Nanobody edits against a helical site on FliS

A lysine lay in the middle of this site on the flagellar protein FliS from Alphaproteobacteria, offering a charged tip and a long hydrocarbon stem among helical residues that included several aspartates. The binder was a nanobody of 124 residues, numbered sequentially along its chain. All structures and binding effects described here came from models, and none is an experimental finding.

Target sequence: MNKYVGKQAYRNSAVSTPRIEDAHGAITVCLDTLLHNLKILADGPDQTSELYGKITSKCLTALYILQTSLDFEKGGVISDNLFKLYEYVKYQVLATSKKEAANLDQAIEVVTEITTTWRSIS

Starting nanobody: QVQLQESGGGLVQAGGSLRLSCTVSGRLGRFGAMGWFRQAAGKGREFVAAMGWSDGSTYHTDSVKGRFTISKDSAKNTMYLQMNSLKPEDTAVYYCAHGAPGVGVDDEGWYGNWGQGTQVTVSS

Predicted starting complex, target first:
Amino acid sequence: MNKYVGKQAYRNSAVSTPRIEDAHGAITVCLDTLLHNLKILADGPDQTSELYGKITSKCLTALYILQTSLDFEKGGVISDNLFKLYEYVKYQVLATSKKEAANLDQAIEVVTEITTTWRSIS
Amino acid sequence: QVQLQESGGGLVQAGGSLRLSCTVSGRLGRFGAMGWFRQAAGKGREFVAAMGWSDGSTYHTDSVKGRFTISKDSAKNTMYLQMNSLKPEDTAVYYCAHGAPGVGVDDEGWYGNWGQGTQVTVSS
Repeated sequence: MNKYVGKQAYRNSAVSTPRIEDAHGAITVCLDTLLHNLKILADGPDQTSELYGKITSKCLTALYILQTSLDFEKGGVISDNLFKLYEYVKYQVLATSKKEAANLDQAIEVVTEITTTWRSIS
Repeated sequence: QVQLQESGGGLVQAGGSLRLSCTVSGRLGRFGAMGWFRQAAGKGREFVAAMGWSDGSTYHTDSVKGRFTISKDSAKNTMYLQMNSLKPEDTAVYYCAHGAPGVGVDDEGWYGNWGQGTQVTVSS
């Protein structure tokens, strides 16, 4: 009953070249990219800087890829849960640009657990 | 902006020890990681060890486990690499680096700030 485990939660051709090995690797890169940029965002970059825009854009792009890569038919409840978790993370990223309360620490914890679990089933 | 300076390199005989230092200026952030990478002559740069700056988690590549230990002194804003039981194959320029890797702490692409390096030469 691991809500974060299962290659079936993602489409085999989710990103770039459609190969099984490439599909797992492609999701891994997206998760690591998201986590990297969440960590930078959480360290409080100057919101007027060019860097801030790049960081938030990379977070949102990675989230878009991860969410659109979900296969709800094969993944079922796991894909539903992942979609909701990515929505939560997206909300935290958007809250920073609206100067609203954001819990980026929790977003980082969530993505770290997903990424660690995903890497363990390679 | 983070600036890094390595020190402590030198010539040592096989079986010997060295301690490298990386002095950090600037803010590292709660989620930042510090790493050591090395580059032997004619080879690509390879991962040696890393630590999460705030949580103190550590990672070592297999070839140095049990021989090398990464640590820090937060008051001095300094990271260390204690290298014991040195082998000629450890001969390289050692770089400290700072970044925000995800789970793949050994990927140099996630480290955006680098020192100039310090030479370690292990004679047989």

The lysine was K39. From the binder's CDR1, R30 reached target D43 and D105, and F31 lay against K39 and its neighbors. From CDR3, the backbones of A100, P101 and V103 hydrogen-bonded to target H36, K39 and D32, respectively. Binder V103 also rested on target T115 and R119, and W110 covered D32, T33 and H36. Each round tested one binder edit on the incumbent, the best design up to then.

The first round made F31Y in CDR1, where the phenylalanine lay against target K39, A42, D105 and I108. Carrying F31Y, the binder was predicted to improve on the starting design. The tyrosine kept the packing with K39, A42 and I108 and formed a hydrogen bond to D105. Its hydroxyl probably gave that carboxylate a better partner than a bare ring could. This variant became the incumbent.

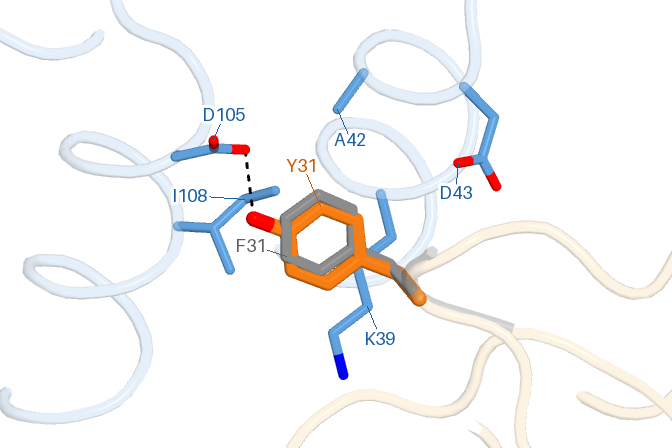
Binder edit F31Y beside target K39, A42, D43, D105 and I108, with the old side chain gray, the new one orange and target residues blue. Only one of the repeated predictions is pictured each time, with dashes for its possible hydrogen bonds; the discussion ignores those that don't recur across predictions.

Round two tried G102P in CDR3, where the glycine only grazed target D32, L35 and K39. Next to the incumbent, the variant was predicted to bind far worse. It could not be placed reliably on the target, leaving no new contacts to read. Proline restricts the backbone, and the loop as it then stood may have accommodated that poorly. The glycine stayed.

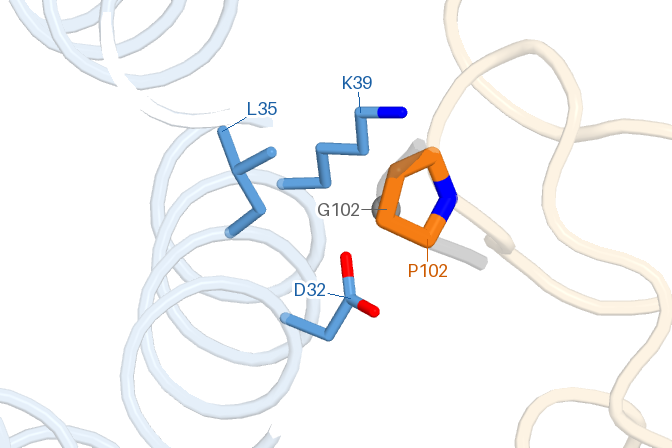
G102P overlaid on the earlier pose, near target D32, L35 and K39.

Round three made G102E at the same glycine, with its faint contacts to target D32, L35 and K39. With G102E, the modelled association seemed to deteriorate sharply, and no dependable complex emerged. Although K39 might have offered a salt bridge, the long acidic side chain would also have approached D32 and the nonpolar L35. Crowding and charge repulsion were both plausible.

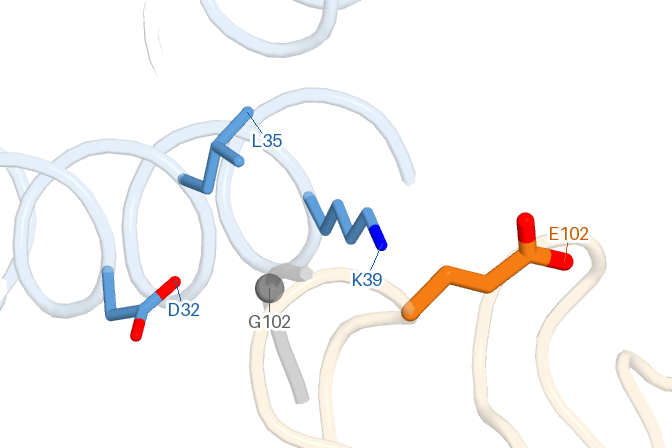
G102E overlaid on the earlier pose, near target D32, L35 and K39.

Round four introduced Y31Q, replacing the tyrosine that touched target K39, A42 and I108 and hydrogen-bonded to D105. For this variant, the predicted strength of binding shrank greatly, and its position on the target was uncertain. Glutamine can donate hydrogen bonds but lacks the broad face of a ring. Since phenylalanine had also supported a complex, aromatic packing was probably the foundation here and the hydroxyl a refinement.

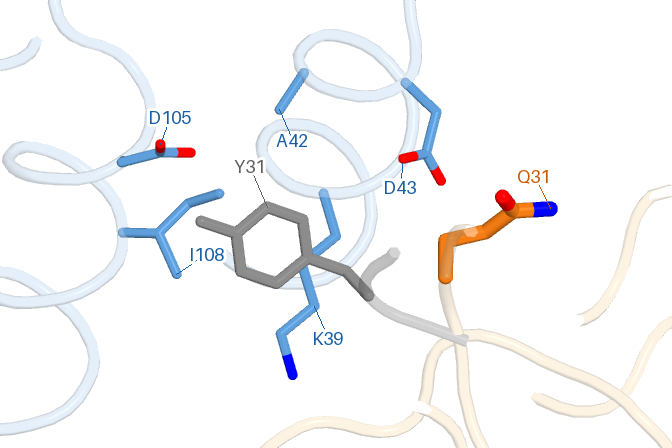
Y31Q overlaid on the earlier pose, near target K39, A42, D43, D105 and I108.

Round five tested G102Y, again at the glycine that skimmed target D32, L35 and K39. Carrying G102Y, the binder was severely impaired in predicted binding relative to the incumbent. The model found no convincing placement. The loop ran close to the target helix here, and a large ring probably had too little room.

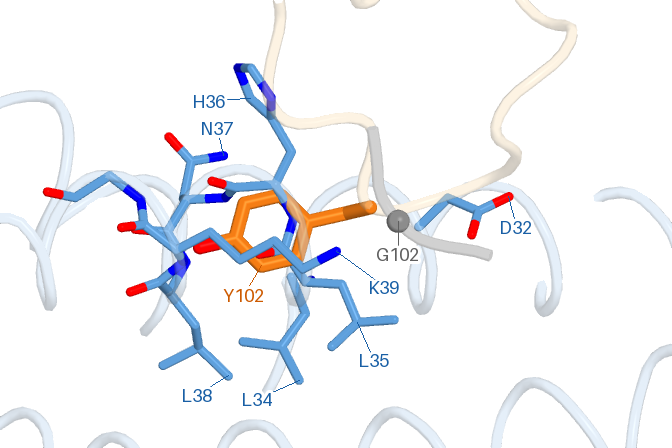
G102Y overlaid on the earlier pose, beside target D32 and the stretch from L34 to I40.

Round six made G104D at another CDR3 glycine, this one in light contact with target D32 and R119. Next to the incumbent, the variant was computed to bind much worse, with no trustworthy binding geometry. An aspartate could in principle pair with R119, but it could also be repelled by D32 or disturb a turn that relied on glycine.

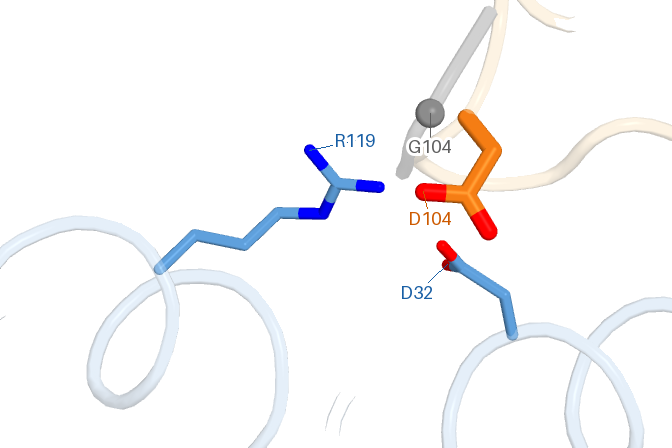
G104D overlaid on the earlier pose, near target D32 and R119.

Round seven put a neutral amide in place of that glycine near target D32 and R119, through G104N. With G104N, the predicted association seemed to deteriorate steeply, and the complex was again unresolved. Charge alone therefore could not explain both results at this position. Limited space or a need for glycine's backbone freedom fitted them better, and G104 was retained.

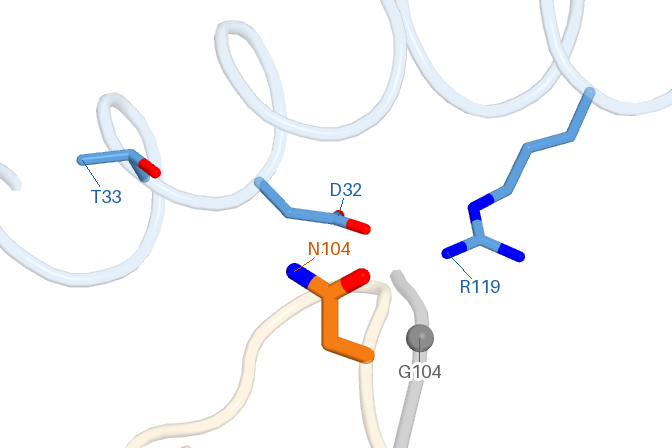
G104N overlaid on the earlier pose, near target D32, T33 and R119.

Round eight tried G29N in CDR1, where the glycine just brushed target D43. For the G29N variant, the computed strength of binding shrank drastically, and no reliable arrangement was found. So slight a contact did not explain the loss. The glycine may have helped shape the loop that presented binder R30 and Y31.

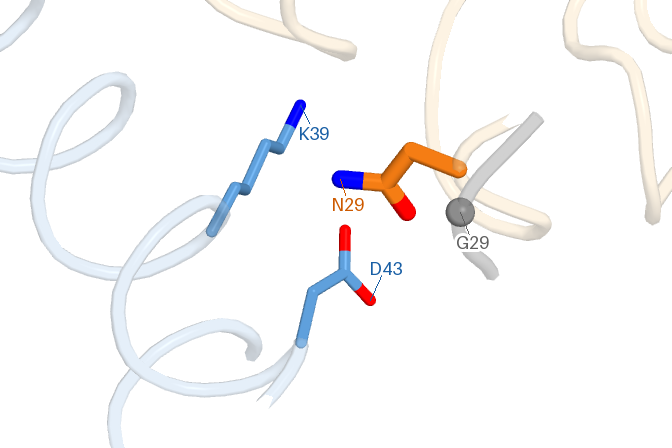
G29N overlaid on the earlier pose, near target K39 and D43.

Round nine made P101I, replacing the CDR3 proline whose backbone hydrogen-bonded to target K39. Carrying P101I, the binder was plainly impaired in predicted binding. Isoleucine kept the bond to K39, but the interface shifted around it. Binder G32 and W110 gained backbone hydrogen bonds to target D43 and H36, respectively, while A100 lost its bond to H36 and V103 came away from T115 and R119. The proline had probably been holding the loop in register, so it stayed.

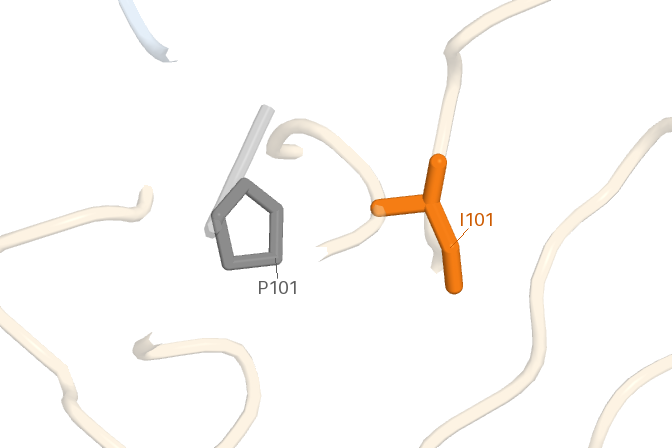
P101I with the old binder overlaid on the new pose, and no target residue close enough to be drawn.

Round ten tested R30L. The CDR1 arginine formed a salt bridge with target D105 and a backbone hydrogen bond to D43. Next to the incumbent, the variant was expected to bind far worse, and it could not be docked with confidence. Leucine had the same backbone groups but no charge, which suggested that this acidic edge of the site depended on a long, basic partner.

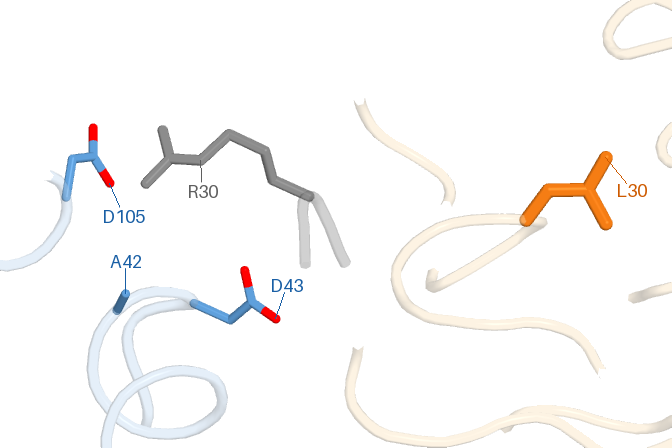
R30L overlaid on the earlier pose, near target A42, D43 and D105.

Round eleven introduced W110N in CDR3, where the tryptophan spread across target D32, T33 and H36. With W110N, the modelled association seemed to deteriorate markedly, leaving no credible complex to inspect. A small amide could hardly cover the surface that the indole had, and the loss of that packing was the likely cause.

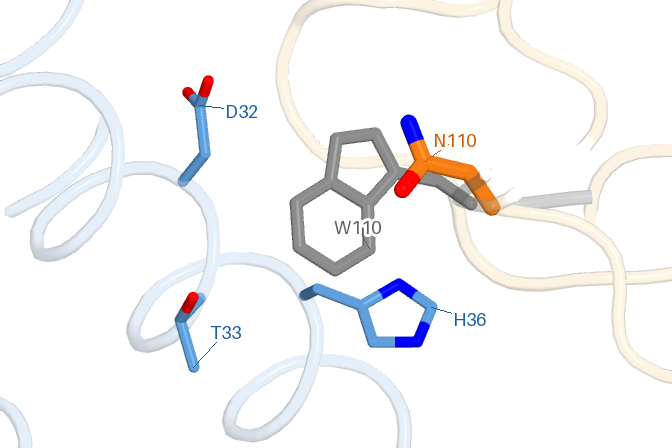
W110N beside target D32, T33 and H36.

Round twelve made A100V, at the CDR3 alanine that hydrogen-bonded to target H36 through its backbone. For the A100V variant, the predicted strength of binding grew. Valine preserved that bond and added packing against target K39 and I40. Its short branches apparently filled space beside the lysine stem and the isoleucine that alanine had left open. The design with F31Y and A100V became the incumbent.

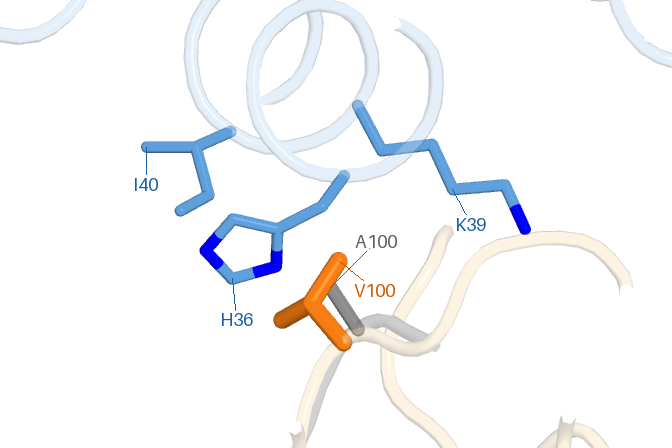
A100V beside target H36, K39 and I40.

Round thirteen applied G102P to this incumbent, whose glycine still only grazed target D32, L35 and K39. Carrying G102P, the binder was now improved in predicted binding. The proline settled against D32 and L35, and its backbone hydrogen-bonded to K39. Elsewhere, binder V103 gave up its backbone bond to D32, and W110 lost contact with T33. The only difference from round two was A100V, so the valine may have seated the loop in a way that let a compact, rigid ring fit. G102P joined the incumbent.

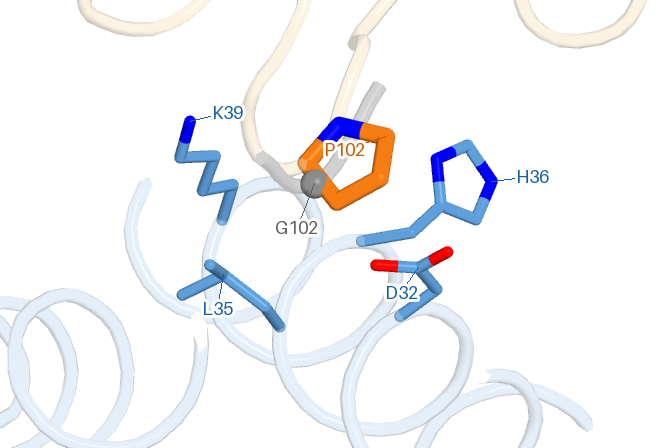
G102P beside target D32, L35, H36 and K39.

Round fourteen tried P102L, replacing the proline that rested on target D32 and L35 and bonded to K39 through its backbone. Next to the incumbent, the variant was predicted to bind much worse, and its placement was unreliable. Nonpolar character was evidently not enough. Like glutamate and tyrosine, leucine projects farther than proline and probably overfilled the space, while also releasing the backbone constraint.

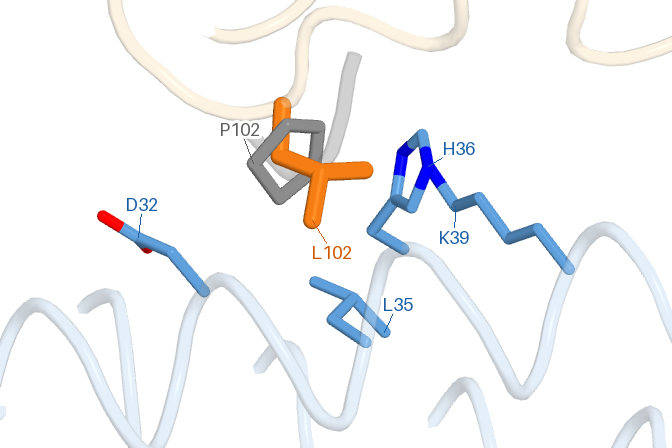
P102L beside target D32, L35, H36 and K39.

Round fifteen made P101I in the loop now containing V100 and P102, where P101 still formed its backbone bond to target K39. With P101I, the computed association seemed to deteriorate severely. Unlike in round nine, no well-defined complex remained. Both results pointed to a structural role for this proline, and the more closely fitted loop may have had less freedom to rearrange.

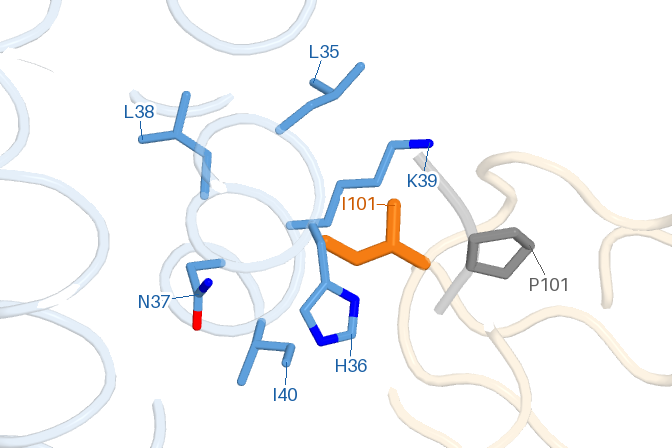
P101I overlaid on the earlier pose, beside the target stretch from L35 to I40.

Round sixteen tested V100L, at the valine that nestled against target K39 and I40 and kept a backbone bond to H36. For the V100L variant, the predicted strength of binding shrank sharply, and the model settled on no dependable pose. With alanine workable and valine better, leucine's longer reach and different branching probably exceeded what this small space allowed.

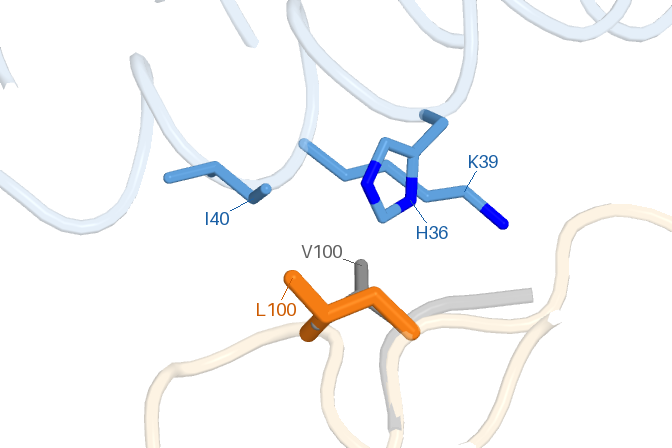
V100L overlaid on the earlier pose, near target H36, K39 and I40.

The best design overall was the incumbent from round thirteen, carrying F31Y, A100V and G102P. It was predicted to bind far better than the starting nanobody, and its interface was modelled with confidence. In that model, binder R27 and R30 also hydrogen-bonded to the backbones of target D43 and A42, respectively, and V103 still touched T115.

Final nanobody: QVQLQESGGGLVQAGGSLRLSCTVSGRLGRYGAMGWFRQAAGKGREFVAAMGWSDGSTYHTDSVKGRFTISKDSAKNTMYLQMNSLKPEDTAVYYCAHGVPPVGVDDEGWYGNWGQGTQVTVSS

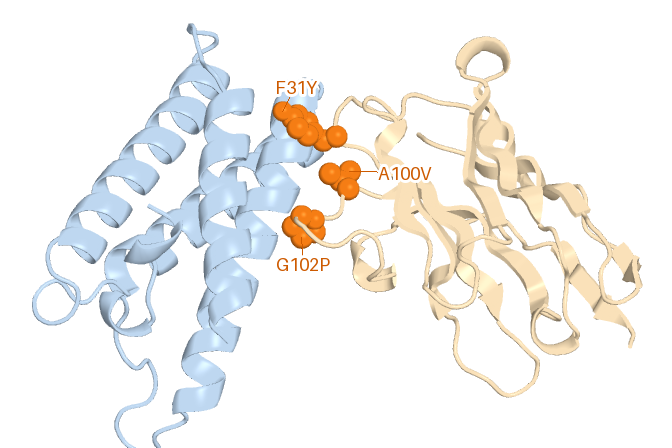
The whole final complex, with the target pale blue, the binder pale orange and the side chains that differ from the start as orange spheres.

The predictions favored a binder that surrounded target K39 with close packing and backbone hydrogen bonds. In CDR1, they favored arginine at binder position 30 to pair with target D105, and an aromatic ring at 31 against K39, A42 and I108, preferably tyrosine with its hydroxyl toward D105. In CDR3, they favored a small branched valine at 100 against K39 and I40, proline at 101, and the broad tryptophan at 110 over D32 and H36. A compact proline at 102, against D32 and L35, was favored only once V100 was present.

The predictions argued against removing the charge at binder position 30, trading the rings at 31 or 110 for amides, replacing P101 with isoleucine, and placing longer side chains at 100 or 102. They also favored keeping the glycines at 29 and 104, where little contact with the target had not meant room for a side chain.